Antibody Fv design against a LAGLIDADG homing endonuclease domain protein

The target is a homing endonuclease LAGLIDADG domain-containing protein from Candidatus Hadarchaeia, possibly a single domain of it. The site is mostly helical, with a hydrophobic patch, a loop with exposed backbone and several charged side chains. All structures and outcomes here are computed, and none has been checked by experiment.

Target sequence: MTINNNKSEFNMGWVVGFIESKGVFTTNTIKFSRKTKSGLKKYRYRNPVFYLVSGDRSALEIIRDLLGMGKIDRHGLVFHLGIRRKDECLHLVDFLEGKLRSVHRIQQFAAWRKRVLEWKSRARGEGVEQGSELAPGSS

Starting Fv: VH: QVQLVQSGAEVKKPGASVKVSCKAFGYTFTGNFIHWVRQAPGQGLEWVGWINPGLDETKYAQKFQGRVTMTRDTSISTAYMELSRLRSDDTAVYYCARMTYAGGYNVFDVWGQGTMVTVSS VL: DIQMTQSPSSVSASVGDRVTIACRASQDIDDTLNWYQQRPGKAPQLLIYAADSLHSGVPSRFSGSGSGTDFTLTINSLQPEDFATYYCQQTFTRLPTFGGGTKLEIK

Modelled complex:
Amino acid sequence: MTINNNKSEFNMGWVVGFIESKGVFTTNTIKFSRKTKSGLKKYRYRNPVFYLVSGDRSALEIIRDLLGMGKIDRHGLVFHLGIRRKDECLHLVDFLEGKLRSVHRIQQFAAWRKRVLEWKSRARGEGVEQGSELAPGSS
Amino acid sequence: QVQLVQSGAEVKKPGASVKVSCKAFGYTFTGNFIHWVRQAPGQGLEWVGWINPGLDETKYAQKFQGRVTMTRDTSISTAYMELSRLRSDDTAVYYCARMTYAGGYNVFDVWGQGTMVTVSS
Amino acid sequence: DIQMTQSPSSVSASVGDRVTIACRASQDIDDTLNWYQQRPGKAPQLLIYAADSLHSGVPSRFSGSGSGTDFTLTINSLQPEDFATYYCQQTFTRLPTFGGGTKLEIK
Repeated sequence: MTINNNKSEFNMGWVVGFIESKGVFTTNTIKFSRKTKSGLKKYRYRNPVFYLVSGDRSALEIIRDLLGMGKIDRHGLVFHLGIRRKDECLHLVDFLEGKLRSVHRIQQFAAWRKRVLEWKSRARGEGVEQGSELAPGSS
Repeated sequence: QVQLVQSGAEVKKPGASVKVSCKAFGYTFTGNFIHWVRQAPGQGLEWVGWINPGLDETKYAQKFQGRVTMTRDTSISTAYMELSRLRSDDTAVYYCARMTYAGGYNVFDVWGQGTMVTVSS
Repeated sequence: DIQMTQSPSSVSASVGDRVTIACRASQDIDDTLNWYQQRPGKAPQLLIYAADSLHSGVPSRFSGSGSGTDFTLTINSLQPEDFATYYCQQTFTRLPTFGGGTKLEIK
């Protein structure tokens, strides 16, 4: 510990606290249609995604810089720091393991973590072409 | 103005270790990852690894795993790369580079001047 | 790991020519592709990010295009100072990797 800067522990606590307070563990539904011999077939699948929501872009920039990942986009009056790629989601699982404190957030993370690990075990392209259900939107 | 200044050239024998420093100026050192990239004479750029000074976290290319150690000293805004059990094919210029964001994308916007490490028998 | 393949490995051209350099990723990287210029004896310098966005201070004769797996760097009206080696880099993953480089020789 004397070799490591005390600011490292402060930065870790701050990032984890922000994630625990503001983080959203969810999924992004991807839909498409493919014409087959038996007719038009609709596919959908869900990939885990994570985002932080804040009206304070500078706070999200600090977190992105400390995590070294994520993309910040504007959504109306707020900003989102989004973590959507497989390797980023896997890193976030590793980063958060054992660090959340509230029972509700631990349970949310556990469910999301399971989806990320299931995504890791899928072969590249299988979620798109495996016949998994990925239904296009009705509109 | 943002700047990375590296330690001077080194000549080493096979089996030795070398430690290259990279001192940061003009920005908050803990706010950006530092990447290390090497370039053997006449060859392309090869990524060695990164250090996150803010969390004291590292990641190394698999080729260097077990031989490279990246550290930092935040009190003097300096990153270090140590490469052990040197071989002649470790002869290269070693660069440090700051990773930042341009339009929301990761870029290496500032590079050190490079440190030539020569490994000869 | 994502492999980045550049072609050609070298090219010779005259001042005023238009030069195009290709970079191919081993998988879809969206637009997370940077280009760097390295003059002899110097550190690399950022040229283009996000496949097509010029870094501050880069002349408008440089342009980039592409997405997915295929990317190009174009230099219009080649100048003597453009003699350099050019590298593409993916940042789609946390293990950024570089192309092998394209050496531009000016006749």

Binder residues are labelled heavy or light, and unlabelled residues belong to the target. Numbering is sequential along each chain and follows no antibody scheme. Each variant is made from and compared with the reference, the best design so far.

1. Light F92Y/R94T changes two CDR-L3 residues. Light F92 rests against R85, while light R94 hydrogen-bonds to D87, H91 and the backbone of L67 and G68. With this pair, predicted association with the target seems to deteriorate sharply. The variant has no reliable pose, so the cause is uncertain, though threonine is probably too short to reach all of the arginine's partners.

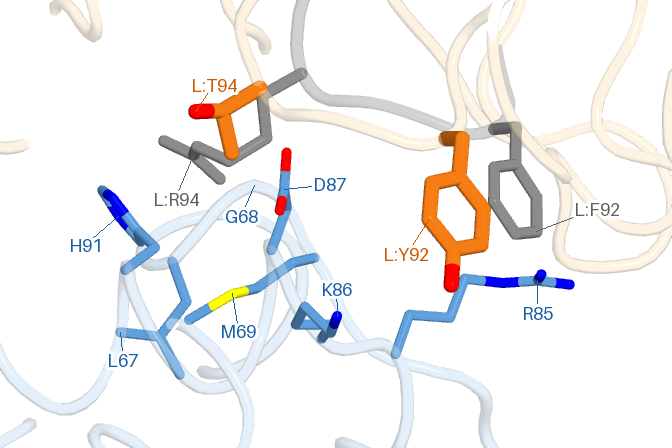
Light F92Y/R94T near L67, G68, R85, D87 and H91, with old side chains gray, new ones orange and target residues blue. Only one of the repeated predictions is pictured each time, with dashes for its possible hydrogen bonds; the text goes by what most predictions agree on, which may be fewer bonds.

2. Heavy G31F with light F92L replaces a CDR-H1 glycine that grazes D65 and the ring lying against R85. Per the model, the pair probably lowers affinity greatly. No dependable pose emerges. A hydrophobic ring may suit the acidic D65 poorly, but either replacement could be responsible.

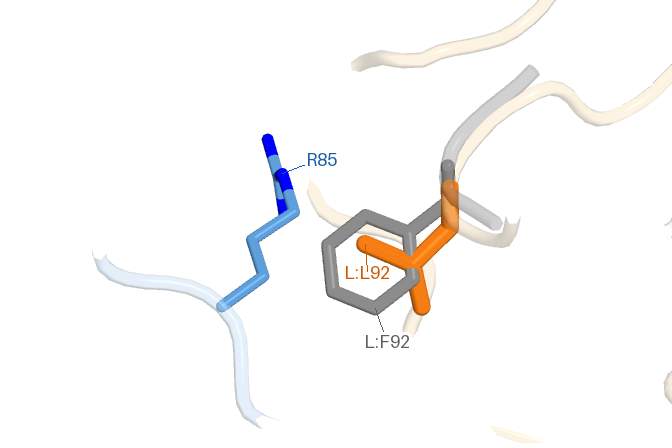
Light F92L beside R85.

3. Heavy F33M/D56T alters a CDR-H1 ring that covers L67 and G68, and a CDR-H2 aspartate that just reaches S8. Against the reference, predicted binding shows a large advantage to the reference. The variant cannot be placed with confidence. Losing the flat ring over the target loop is a plausible cause, since the aspartate makes so little contact.

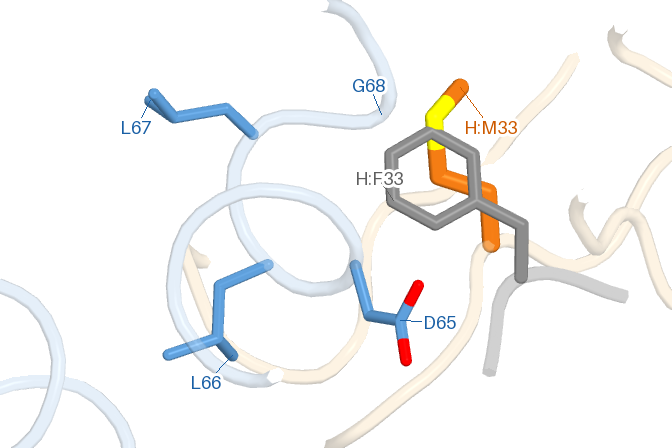
Heavy F33M beside D65, L66, L67 and G68.

4. Heavy G31R with light F92Y changes the glycine near D65 and the ring on R85. This yields a binder predicted to grip the target far more firmly, and it becomes the reference. Heavy R31 lies against I62 and D65 and forms a salt bridge with the latter. Light Y92 stays on R85 and adds a hydrogen bond to it through its own backbone. Charge pairing probably helps, although the two effects are not separated.

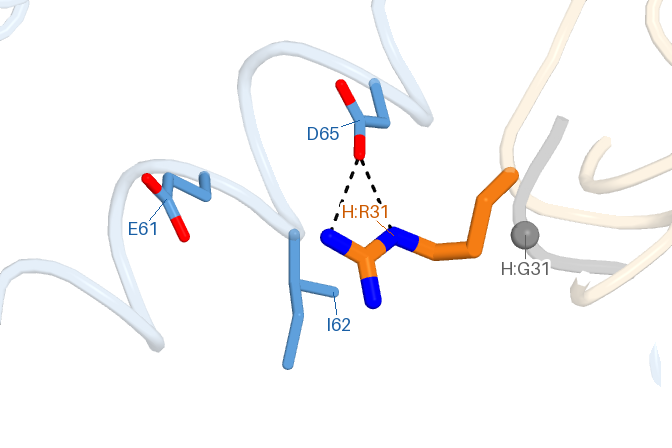
Heavy G31R beside E61, I62 and D65.

5. Heavy G54F with light T91Y enlarges a CDR-H2 glycine whose backbone bonds to N11 and a CDR-L3 threonine that brushes R85. In silico, the pair should lower affinity. Heavy F54 keeps the bond and contacts N11, W14, V15 and L66, while light Y91 gains nothing. However, heavy L55 leaves L66, heavy Y101 loses its bond to R64, and light R94 stops packing against D87. The added bulk may disturb more than it contributes.

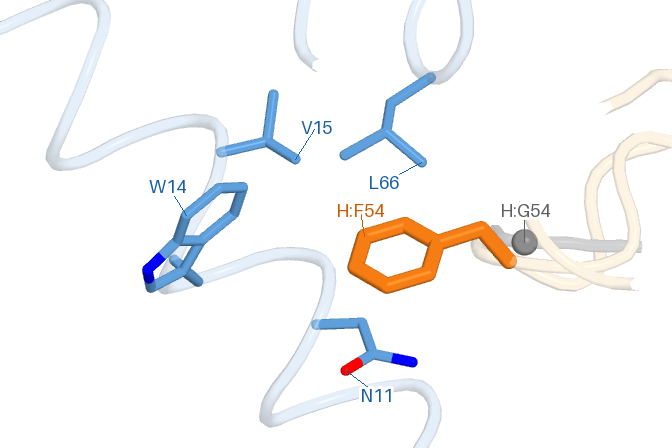
Heavy G54F among N11, W14, V15 and L66.

6. Heavy Y101K with light T32Y replaces a CDR-H3 tyrosine that lies against R64 and bonds to its backbone, plus a CDR-L1 threonine at the edge of R85. When these are introduced, the modelled complex is weaker. Heavy K101 still touches R64 but lacks the hydrogen bond, and light Y32 settles against R85. Giving up that bond without a substitute may explain the result.

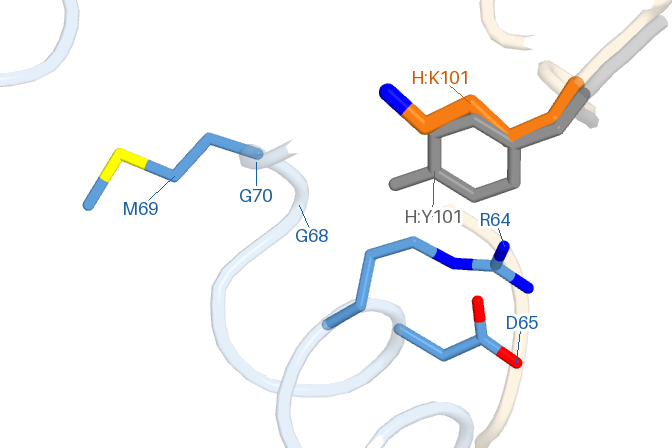
Heavy Y101K near R64, D65, G68, M69 and G70.

7. Heavy Y101R/G104D changes the same tyrosine on R64 and a CDR-H3 glycine with no lasting target contact. With this pair, predicted association seems to improve, and both replacements carry forward. Heavy R101 contacts R64 and M69, bonds to the backbone of G68 and G70, and forms a salt bridge with E88. Heavy D104 meets K71 and bonds through its backbone to R85, while heavy N106 gains a bond to the G68 backbone. This network apparently outweighs the closeness of heavy R101 to the positive R85 and the loss of hydrogen bonds from light R94.

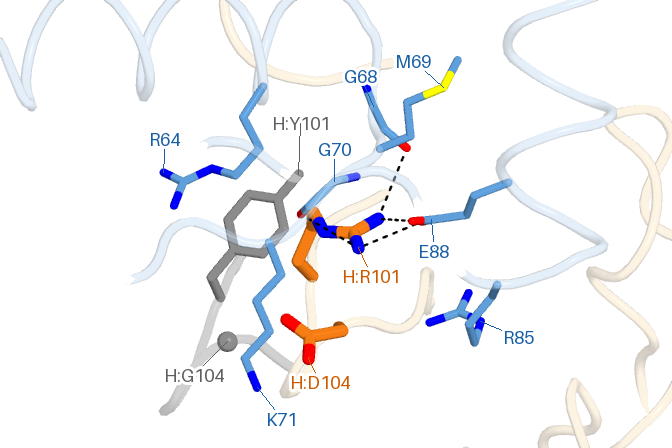
Heavy Y101R/G104D with R64, G68, M69, G70, K71, R85 and E88.

8. Heavy R31G/A102P removes the arginine on I62 and D65 and puts proline at a CDR-H3 position with no stable target contact. Per the model, this probably lowers affinity. Heavy G31 only skims D65, and heavy P102 finds no partner. The missing salt bridge is a likely cause, though proline may also reshape CDR-H3, which loses contacts with R85.

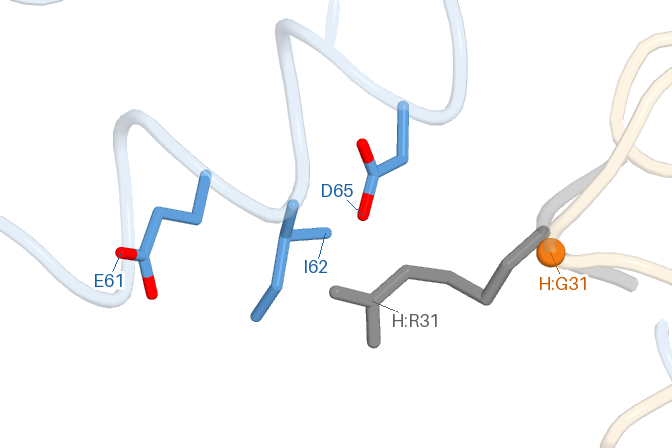
Heavy R31G beside E61, I62 and D65.

9. Heavy F33H with light Y92R replaces the ring over L67 and G68 and a tyrosine that now rests on D87 and bonds through its backbone to H91. In predicted binding, the advantage goes to the reference by a wide margin. Heavy H33 hardly reaches the loop, and light R92 sits near the like-charged R85. Poorer packing and repulsion probably both contribute.

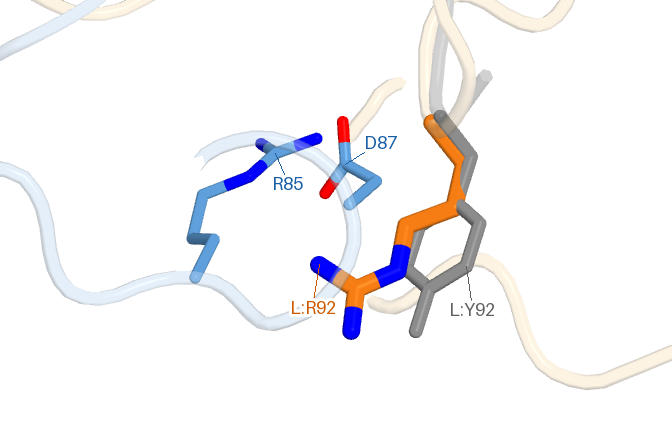
Light Y92R near R85 and D87, with the old binder laid onto the new pose.

10. Heavy G103K with light Y92F changes a CDR-H3 glycine without a steady partner and the tyrosine at D87 and H91. The resulting binder is expected to grip the target more firmly and becomes the reference. Light F92 keeps the backbone bond and fits against K86, D87 and L90, and light R94 gains contact with D94. Dropping the hydroxyl may let the ring sit closer to the hydrophobic L90. Heavy K103 makes no persistent contact, but an indirect contribution is possible.

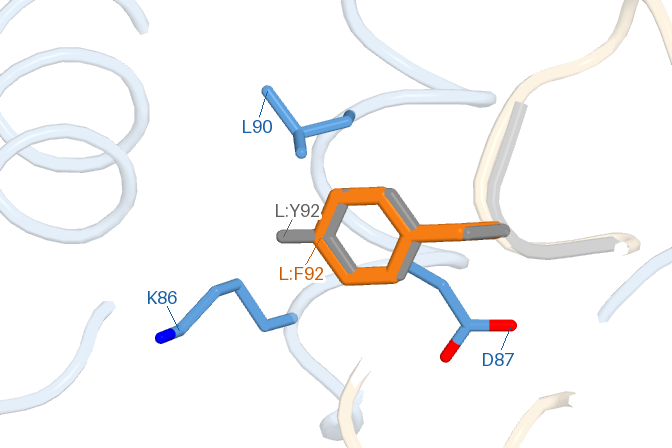
Light Y92F beside K86, D87 and L90.

11. Heavy L55H with light F92Y replaces a CDR-H2 leucine nestled among N11, M12, L66 and F95, and the ring on K86, D87 and L90. In silico, affinity should fall. Heavy H55 bonds to the L66 backbone but loses F95, and light Y92 loses K86. Both spots seem to prefer the less polar side chain in this pose.

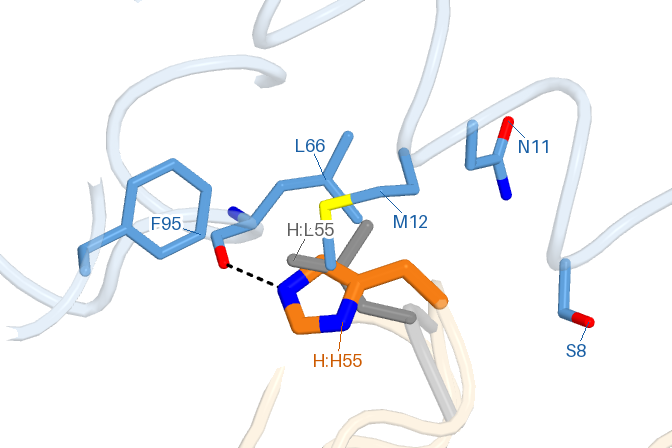
Heavy L55H among S8, N11, M12, L66 and F95.

12. Heavy N106E with light T32K replaces the CDR-H3 asparagine bonded to the G68 backbone and a threonine now touching D87. When both are introduced, the computed complex is weaker. Heavy E106 loses the bond, and light K32 stays on D87 but approaches R85. Glutamate's inability to donate a hydrogen bond and repulsion between lysine and R85 are both plausible reasons.

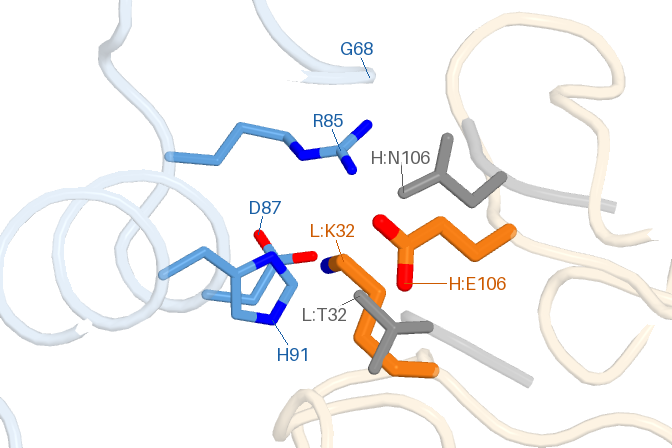
Heavy N106E and light T32K with G68, R85, D87 and H91.

13. Heavy F33L with light T32N changes the ring on L67 and G68 and the threonine on D87. With these replacements, predicted association seems to deteriorate severely. The pose shifts, heavy L33 comes away from the target, and heavy R31 and heavy R101 lose contacts, although light N32 bonds to R85. The ring may be needed to seat the heavy chain.

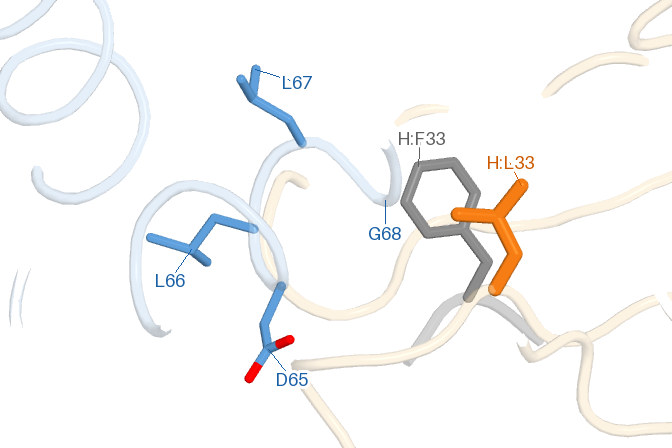
Heavy F33L near D65, L66, L67 and G68.

14. Heavy F108L with light T32N pairs the same replacement at D87 with one at a CDR-H3 residue that has no regular target contact. Per the model, this probably leaves affinity about the same, and the reference stays. Light N32 rests on D87, and heavy L108 remains unengaged. Since light T32N is tolerated here, heavy F33L is the likelier cause of the previous loss.

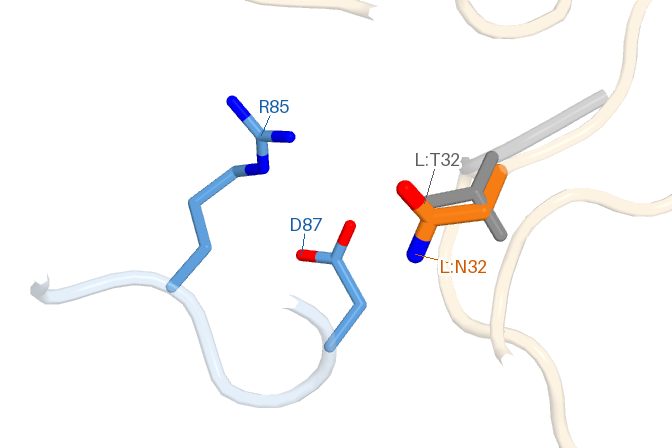
Light T32N beside R85 and D87.

15. Heavy D104G/N106D replaces the aspartate at K71 and R85 and the asparagine bonded to G68. Predicted binding gives the advantage to the reference. Heavy G104 keeps its backbone bond to R85 but loses K71, and heavy D106 only brushes G68 and H91. Like glutamate, aspartate probably cannot stand in for the donor amide, though the lost K71 contact may matter too.

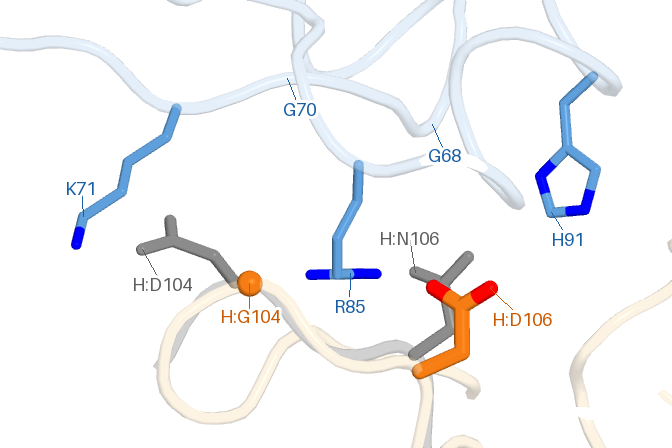
Heavy D104G/N106D with G68, G70, K71, R85 and H91.

The best design overall is variant 10, predicted to bind far better than the start. It carries heavy G31R/Y101R/G103K/G104D, with the light chain back at its starting sequence.

Final Fv: VH: QVQLVQSGAEVKKPGASVKVSCKAFGYTFTRNFIHWVRQAPGQGLEWVGWINPGLDETKYAQKFQGRVTMTRDTSISTAYMELSRLRSDDTAVYYCARMTRAKDYNVFDVWGQGTMVTVSS VL: DIQMTQSPSSVSASVGDRVTIACRASQDIDDTLNWYQQRPGKAPQLLIYAADSLHSGVPSRFSGSGSGTDFTLTINSLQPEDFATYYCQQTFTRLPTFGGGTKLEIK

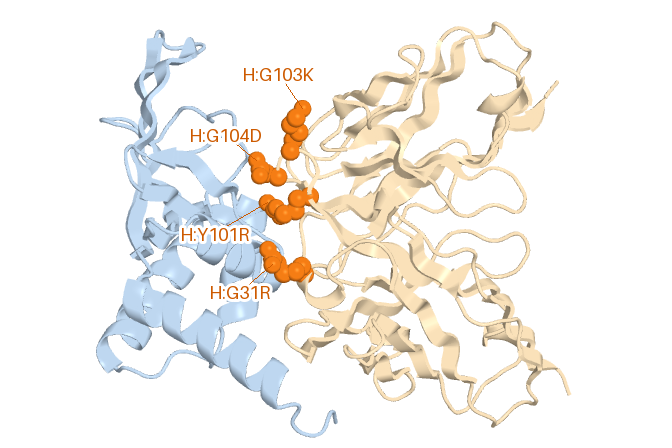
The final complex, with the target pale blue, the binder pale orange and side chains that differ from the start as orange spheres.

The predictions favor a binder that covers the stretch from L67 to G70 and pairs with the charges around it. Because replacements come in pairs, single-position preferences are inferences. That stretch is best served by phenylalanine at heavy 33 and by hydrogen-bond donors: asparagine at heavy 106 and arginine at heavy 101, which also reaches E88. Around it, the favored residues are arginine at heavy 31 for D65, aspartate at heavy 104 beside K71, and arginine at light 94 for H91 and D94. Nonpolar side chains suit the flanks, with leucine at heavy 55 against M12, L66 and F95, and phenylalanine at light 92 against L90.

The predictions disfavor methionine, histidine or leucine at heavy 33, acids at heavy 106, a short side chain at light 94, extra bulk at heavy 54 and light 91 together, and positive charges near R85 at light 32 or light 92.